# A minibinder against a bacterial DUF3047 protein

The binder covered a patch of strands and surrounding loops on a bacterial DUF3047 domain-containing protein, a surface with both hydrophobic and charged side chains. All structures and outcomes described here were computational predictions, and none was measured by experiment.

Target sequence: MRVGSMALVFLLGSAAFGASSIPLPFGSIQDGISPQWQAQEFRGTSPTHYELVEEEGTLALQASSQNQASGLVHEVEIDLATYPILQWRWKVENIIPDGNALTKAGDDYAARVYVVFPHWFRPNTKSINYIWANHLPQGQVVPNPFFSNARMVAVQSGNQHAGTWITQCRNVYQDYREIFGSIPPKAGAIALMTDTDNTGSQARAWYADIRLLAADSHADPQEYCP

Starting binder: MLTIKLGTFDRNPELDQKIYEIHMELFELHKQGKPFDDELVKEFAKKYGLSESFMKEFIDFFKSLVKEYPDIDEAIEVFLSFFFPGE

Co-folded model of the target and the binder:
């Protein structure tokens, strides 16, 4: 509707409102990475190389890192009571053997996907980092060794499934409650990173099919993952 | 040198500049051995035109920072990584 102020309201909510899923597409091979995914660079290191490729028949974001680090951040405001589920696929070529989730010097991962809960005072920003761990056993959660408001969650670990596509499904609402002990605020971003700069290593990873899923209206939203 | 990789992405240049100035002064006071008490919170809130509750957040963060990083050059680098990560 384009009469008066009603047209502005309709433009703001149509895609995300009431949808069962919200995809966060990386872009296309022809057009490159979507401008919705913006680089997060860090002091003292050069950025990881990100590009879209076809990998085993899948449109994938390929990350290549050689003593490098940078993230890709998709700003999105998420009410986790409505969209509690984060689902994605990833593949790593190899874990980083010198990586170690418990040490500052070992803070590198072939792949991670993370959810950001921004705060006006940046040191109070919280994040949940779903890592493909190097050695931290699957299922374990530890504070990041630089910054405890970033929590590292080993959703995959080691080389047993390296070279294969893995689908991850996380109830972020429940994970936040278990990790931080309170009802989650709105999330402000979904992000990913492949990094090797603390160990001086190399890594290659692929990310695909990242999306948010609505809660099942007939089930406890804290129990939905297929 | 190790890289601190934090997922902070918000930008507020005016607030960030004020936070920078506050913390550089706090680092100087820390070098002088000055305590960080409620009177400092009130003094800085008035000086920088911020509420006492905002200023207490800054000073509490600073106290945690210098406790975790006793080497002042390292503490400054960690501070900069939160607020000026791409720089």
């Amino acid at each position: 509707m384009r009469v008066g102020s009603m047209a502005l309201v309709f433009l703001l909510g149509s895609a995300a409102f009431g949808a069962s899923s919200i995809p966060l597409p990386f872009g296309s091979i022809q057009d490159g990475i979507s401008p919705q995914w913006q680089a997060q660079e860090f002091r003292g290191t050069s950025p990881t190389h990100y590009e879209l490729v076809e990998e085993e028949g899948t449109l994938a974001l390929q990350a290549s890192s050689q003593n490098q680090a940078s993230g890709l951040v998709h700003e999105v405001e998420i009410d986790l009571a409505t969209y509690p589920i984060l689902q994605w696929r990833w593949k790593v070529e190899n874990i980083i053997p010198d990586g170690n989730a418990l040490t500052k010097a070992g803070d590198d991962y072939a792949a991670r996907v993370y959810v950001v809960f921004p705060h006006w005072f940046r040191p109070n920003t919280k994040s949940i980092n779903y890592i493909w761990a190097n050695h931290l056993p699957q299922g374990q959660v530890v504070p990041n060794p630089f910054f405890s408001n970033a929590r590292m969650v080993a959703v995959q670990s080691g080389n047993q499934h390296a070279g294969t596509w893995i689908t991850q499904c996380r109830n972020v609402y429940q994970d936040y409650r278990e990790i931080f002990g309170s009802i989650p605020p709105k999330a402000g971003a979904i992000a990913l990173m492949t990094d090797t700069d603390n160990t001086g290593s190399q890594a290659r990873a692929w990310y695909a099919d990242i999306r948010l899923l609505a809660a099942d209206s007939h089930a406890d939203p804290q129990e939905y993952c297929p | 040198m190790l890289t601190i990789k934090l997922g902070t992405f918000d930008r507020n240049p005016e607030l960030d500049q004020k936070i920078y100035e506050i913390h550089m002064e706090l680092f100087e006071l820390h070098k002088q051995g000055k305590p960080f008490d409620d009177e400092l919170v009130k003094e800085f809130a008035k000086k920088y035109g911020l509420s006492e509750s905002f200023m207490k957040e800054f000073i509490d963060f600073f106290k945690s920072l210098v406790k975790e990083y006793p080497d002042i050059d390292e503490a400054i680098e960690v501070f900069l990584s939160f607020f000026f990560p791409g720089e």

Each mutant was made from the best design so far, called the parent, and compared with it.

## The N-terminal loop and the helices around target Phe121

The first mutant changed binder Thr8 to Val and Phe61 to Trp. Thr8, in the N-terminal loop, lay against target Arg122, and Phe61 in helix 3 against target Phe121 and Pro123. The calculation had no clear preference, so the parent stayed. Both replacements kept those partners, although binder His23 and Glu57 lost contacts.

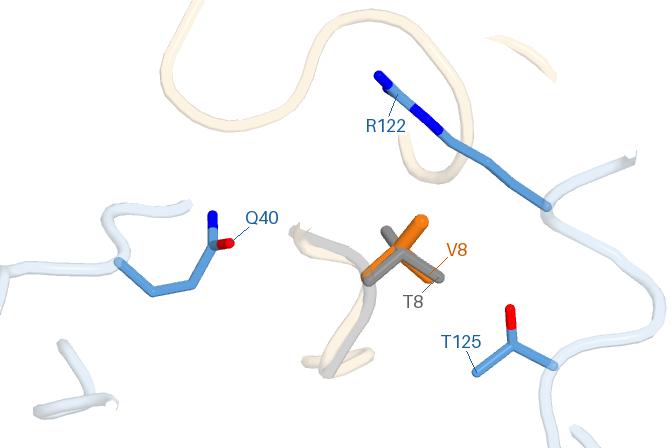
Binder Thr8 to Val, with the old side chain in gray, the new in orange, and target Gln40, Arg122 and Thr125 in blue. Here and below, any dashes link polar atoms that lie close in one sampled model; the text follows the consensus of the predictions, so the two can differ.

Swapping binder Asp16 to Pro replaced a helix 1 residue that formed a salt bridge with target Arg122. This was predicted to destabilize the complex severely and was dropped. No reliable binding arrangement emerged, perhaps because proline both lacks the charge and disrupts helical hydrogen bonding.

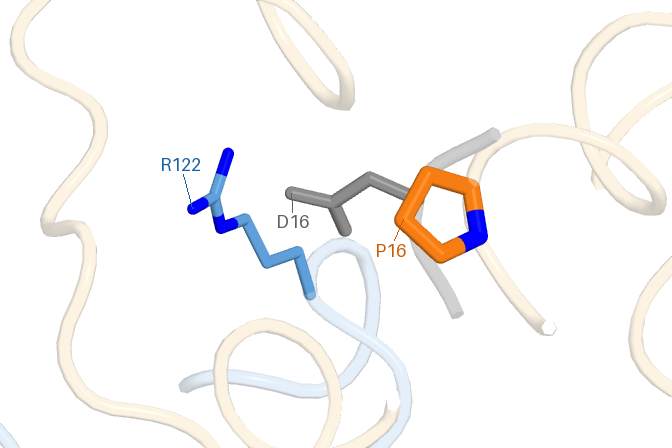
Binder Asp16 to Pro beside target Arg122.

Binder Phe9 to Lys came with Ser81 to Glu. Phe9 rested on target Glu75, Val116, Pro118 and Ala189, while Ser81 in helix 4 grazed target Arg43. The calculation strongly disfavored the pair and could not place the binder with confidence. Putting a charge on a largely nonpolar patch was a plausible cause, though the swaps were not tested separately.

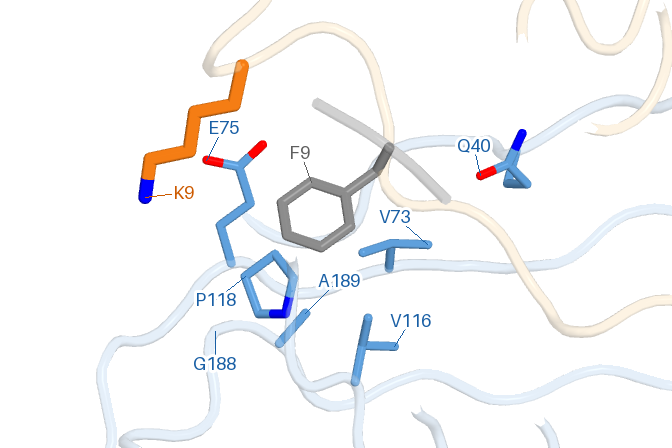
Binder Phe9 to Lys, laid onto the parent's pose, near target Glu75, Val116, Pro118 and Ala189.

Binder Asp10 to Phe altered a loop residue whose backbone hydrogen-bonded to target Arg122. Predicted stability hardly moved, and the swap was not kept. The bond survived and the ring reached target Ala7, Pro118 and Gly188, but binder Phe9 lost Pro118, suggesting that one contact had been traded for another.

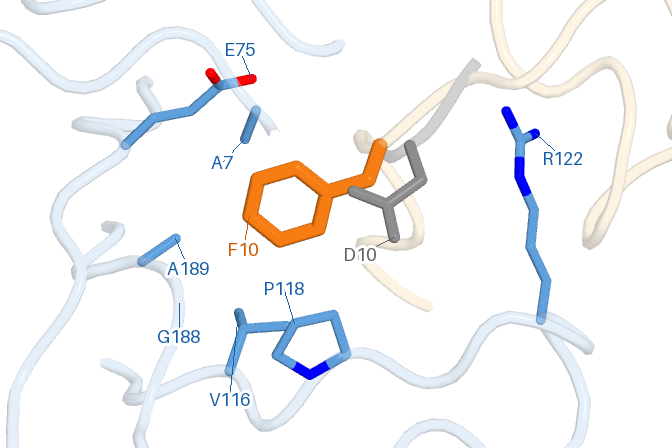
Binder Asp10 to Phe with target Ala7, Pro118, Arg122 and Gly188.

In helix 4, binder Phe83 to Met replaced a residue that touched target Phe121, Arg122 and Pro123. The mutant was expected to bind about as well as the parent, which was retained. Methionine kept only the backbone hydrogen bond to Arg122, so the ring's packing apparently added little.

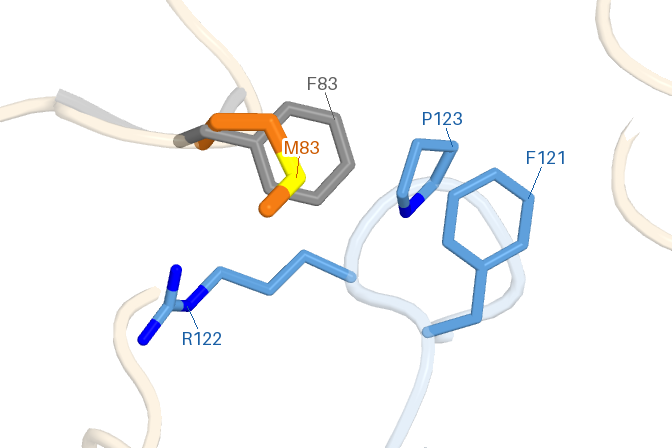
Binder Phe83 to Met beside target Phe121, Arg122 and Pro123.

Binder Phe58 to Val shrank a helix 3 side chain that met target Trp120 and Phe121. The calculation favored it, and it became the parent. Valine touched only Phe121, while binder His23 lost that residue and binder Phe83 lost its backbone bond to target Arg122. These losses did not explain the gain, although the smaller side chain may have eased crowding.

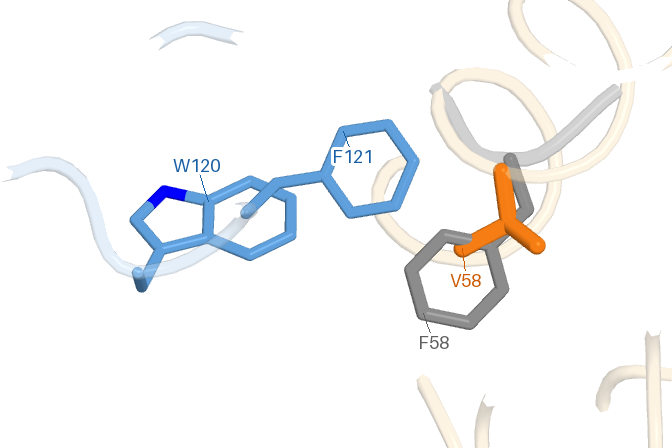
Binder Phe58 to Val with target Trp120 and Phe121.

## The target's strands and flanking loops

Binder Leu6 to Tyr was paired with Tyr69 to Leu, both in loops. Leu6 leaned on target Phe147, and Tyr69 hydrogen-bonded to target Lys104. The mutant was expected to be a weaker binder and was set aside. Tyr6 still met Phe147, but Leu69 had no lasting partner. Losing the lysine contact may have outweighed new hydrogen bonds elsewhere to target Thr45 and Glu41, though either swap could have been responsible.

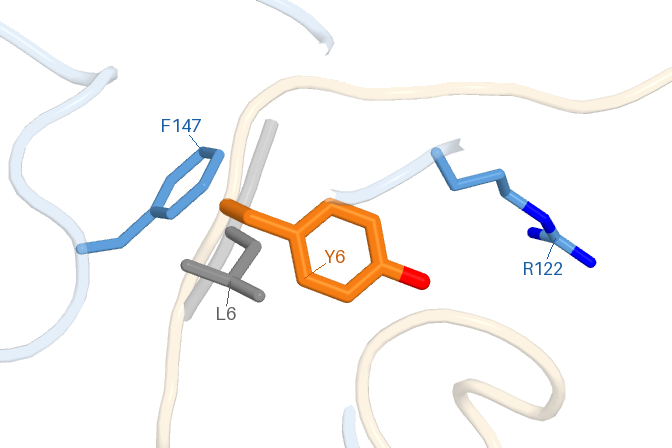
Binder Leu6 to Tyr near target Arg122 and Phe147.

Binder Gly7 to Ile added a side chain where the loop only brushed target Tyr114, Val116 and Thr125. It was predicted to stabilize the complex greatly and was carried forward. Isoleucine settled against target Gln40, Phe42 and Tyr114, while binder Ile4 reached target Phe147 and binder Leu6 gained a backbone bond to Gln40. The branched hydrophobic group probably filled empty space and steadied the loop.

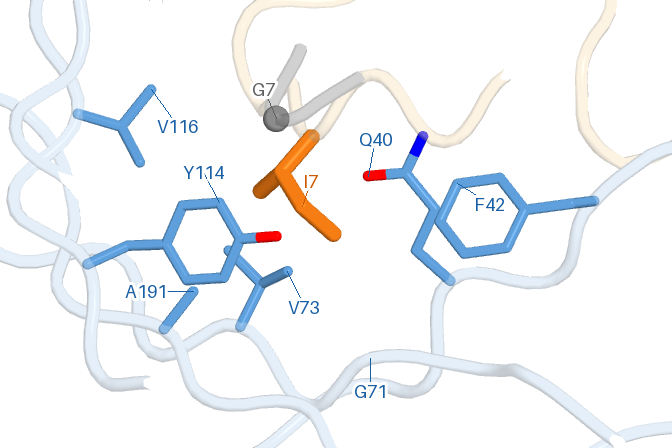
Binder Gly7 to Ile among target Gln40, Phe42, Tyr114 and Val116.

Binder Leu80 to Trp and Ser81 to Asp both faced target Arg43, which the leucine lay against and the serine scarcely reached. The pair was heavily disfavored by the calculation and discarded. Trp80 kept the contact and Asp81 added a salt bridge to Arg43, but the binder's N-terminal loop lost packing with target Asp197, Phe42 and Thr125. Accommodating the new residues may have shifted that loop.

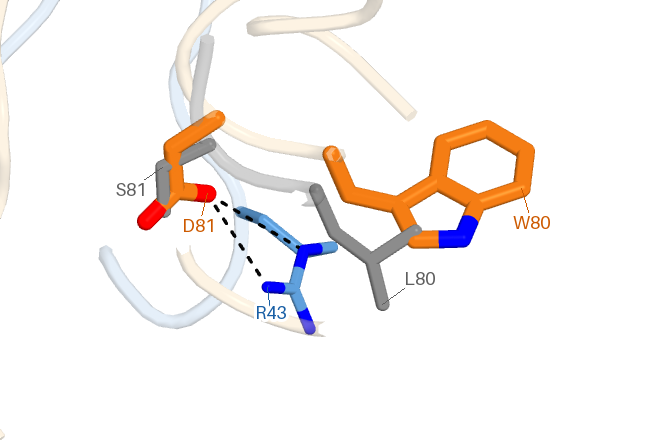
Binder Leu80 to Trp and Ser81 to Asp around target Arg43.

## The target's Trp120 loop and Glu75

Binder Phe61 to Trp and Phe83 to Met were then combined. Both phenylalanines touched target Phe121 and Pro123, and Phe83 also met target Arg122. Together the swaps were predicted to stabilize the complex, and both were kept. Trp61 held its partners, Met83 met Arg122 and Pro123, binder His23 regained Phe121, and binder Glu57 bonded to target His119. Each swap had appeared in a neutral mutant, so the benefit may have depended on their pairing or on the altered parent.

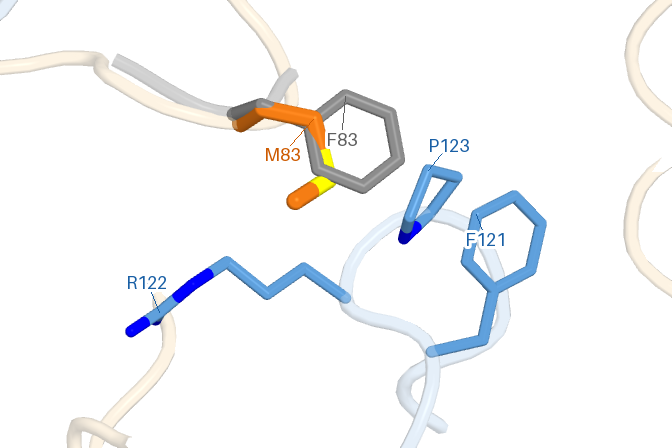
Binder Phe83 to Met with target Phe121, Arg122 and Pro123.

Binder Asp10 to Gly accompanied Phe54 to Gln. Asp10 now only skimmed target Glu75 and Arg122, and Phe54 in helix 3 lay on target Trp120. Expected to be a stronger binder, this mutant became the parent. The Gly10 backbone bonded to Glu75, Gln54 stayed on Trp120, and binder Leu50 and Glu57 gained contacts with that tryptophan. Glycine's flexibility may have let the loop settle, but neither swap could be credited alone.

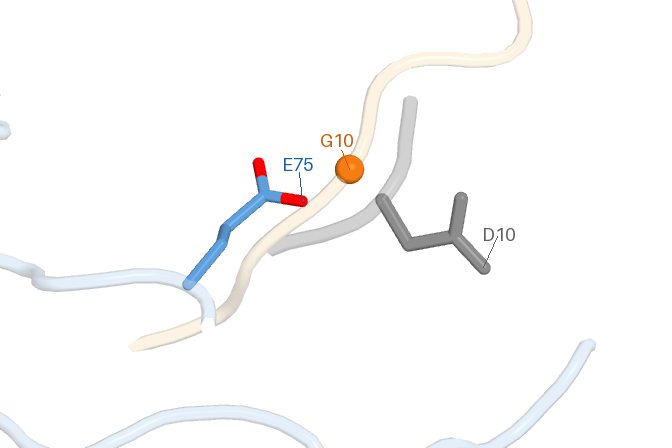
Binder Asp10 to Gly beside target Glu75.

## Along the binder's N-terminal loop

Binder Leu6 to Pro was tried with Phe9 to Val. Leu6 touched target Arg122 and Phe147 and bonded through its backbone to Gln40, while Phe9 covered target Glu75, Val116, Phe117, Pro118, Gly188 and Ala189. The calculation rated mutant and parent alike, so neither swap was kept. Pro6 met target Phe42, and Val9 retained only Glu75 and Pro118. New contacts from binder Ile7 to target Gln40 and Val73 may have compensated.

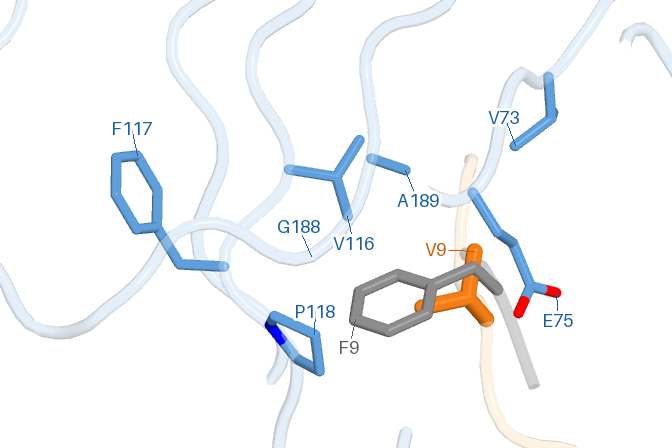
Binder Phe9 to Val near target Glu75, Val116, Pro118 and Ala189.

Binder Ile7 to Ser put a small polar group where isoleucine met target Phe42 and Tyr114. A much weaker binder was expected, and isoleucine stayed. Serine touched and hydrogen-bonded to Tyr114 but missed Phe42, and neighboring binder residues lost contacts with target Phe147 and Gln40. As with glycine, too little hydrophobic bulk probably left the loop poorly anchored.

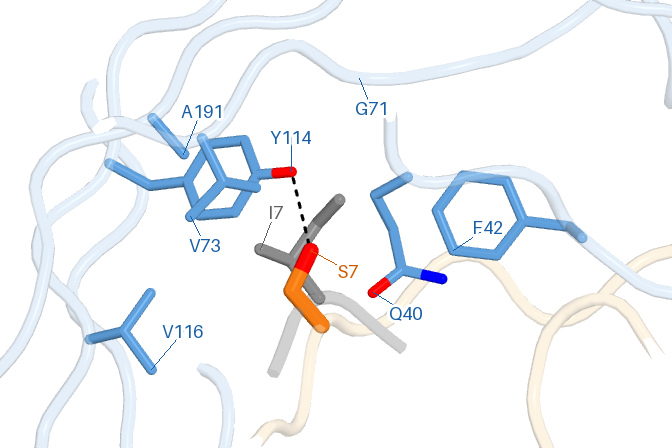
Binder Ile7 to Ser among target Gln40, Phe42 and Tyr114.

Binder Thr3 to Glu came with Gly10 to Phe. Thr3 touched target Phe42 and hydrogen-bonded to target Asp197 and Asn198, while Gly10 bonded to target Glu75. The pair was predicted to destabilize the complex and was dropped. Glu3 bonded to the backbone of target Gly44 but brought its negative charge near Asp197. Phe10 exchanged Glu75 for target Pro118 and Arg122. Charge repulsion was a likely contributor, though removing glycine may also have mattered.

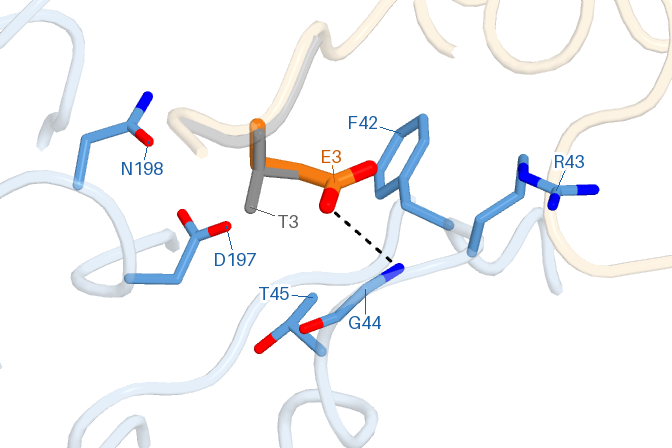
Binder Thr3 to Glu with target Phe42, Gly44, Asp197 and Asn198.

## Around target Trp120, Pro118 and Arg43

Binder Leu50 to Trp and Glu57 to Leu changed a loop residue and a helix 3 residue that both touched target Trp120. Glu57 also hydrogen-bonded to target His119, Trp120 and Asn124. Predicted stability was essentially unchanged, and the parent stood. Both new side chains met Trp120, and Leu57 added target Phe121, so nonpolar contact may have offset the lost bonds.

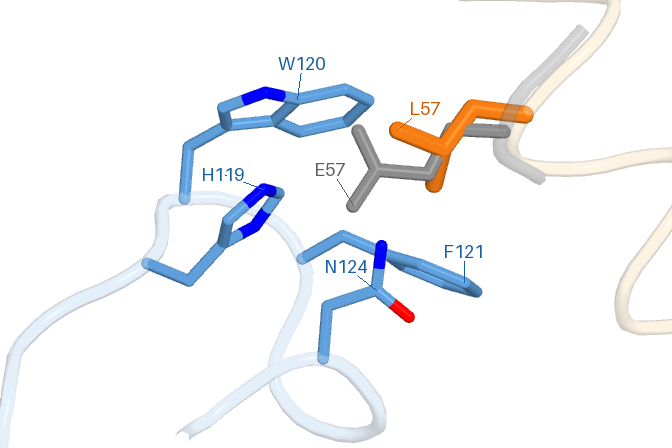
Binder Glu57 to Leu near target His119, Trp120, Phe121 and Asn124.

Binder Phe9 to Trp enlarged the ring lying on the patch around target Val116 and Pro118. The calculation disfavored it, and phenylalanine remained. Tryptophan hydrogen-bonded to target Glu75 and Gly188 but lost Val116 and Phe117, and binder Gly10 lost its bond to Glu75. The larger ring probably could not sit as deeply.

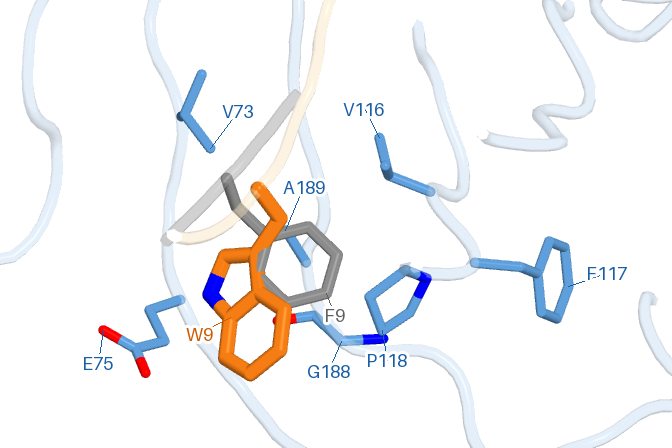
Binder Phe9 to Trp with target Glu75, Val116, Phe117 and Gly188.

Binder Glu77 to Asp shortened a helix 4 side chain that formed a salt bridge with target Arg43. No appreciable change in binding was predicted, and glutamate was kept. Aspartate made the same bridge, suggesting that either length could reach.

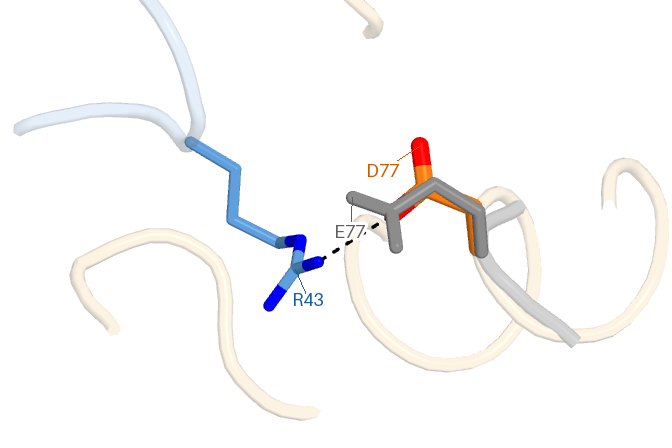
Binder Glu77 to Asp beside target Arg43.

## The whole interface

The best design carried Gly7 to Ile, Asp10 to Gly, Phe54 to Gln, Phe58 to Val, Phe61 to Trp and Phe83 to Met. Its interface was modelled with confidence, and it was expected to be a much stronger binder than the start.

Best binder: MLTIKLITFGRNPELDQKIYEIHMELFELHKQGKPFDDELVKEFAKKYGLSESQMKEVIDWFKSLVKEYPDIDEAIEVFLSFMFPGE

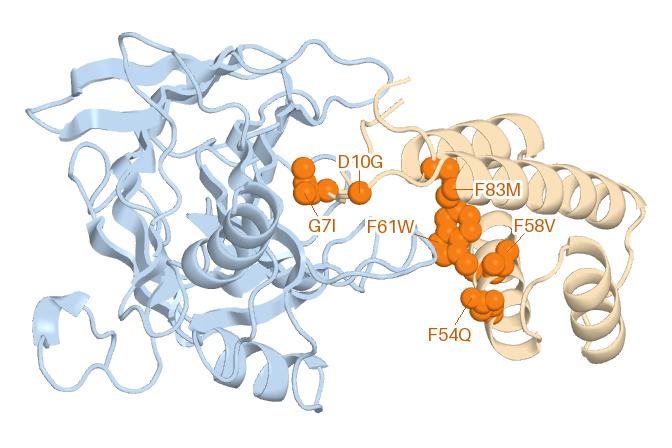
The final complex, with the target in pale blue, the binder in pale orange, and side chains that differ from the start as orange spheres.

The predictions favored an N-terminal binder loop anchored by hydrophobic bulk at position 7, against target Phe42 and Tyr114. Binder position 9 suited phenylalanine better than tryptophan and tolerated valine alongside Pro6. The favored designs kept binder Thr3 by target Asp197, Asp16 by target Arg122 and Tyr69 by target Lys104. Binder Lys5 bridged target Asp108, Asp195 and Asp197 but was never varied. Against the target's Trp120 loop, the calculation preferred the smaller valine at binder position 58, Trp61 together with Met83, and Gln54 together with Gly10.

The predictions argued against glycine or serine at binder position 7 and proline at 16. On the evidence of paired swaps only, they also disfavored lysine at 9, an acid at 3, and tryptophan at 80 or an acid at 81, even when that acid gained a salt bridge.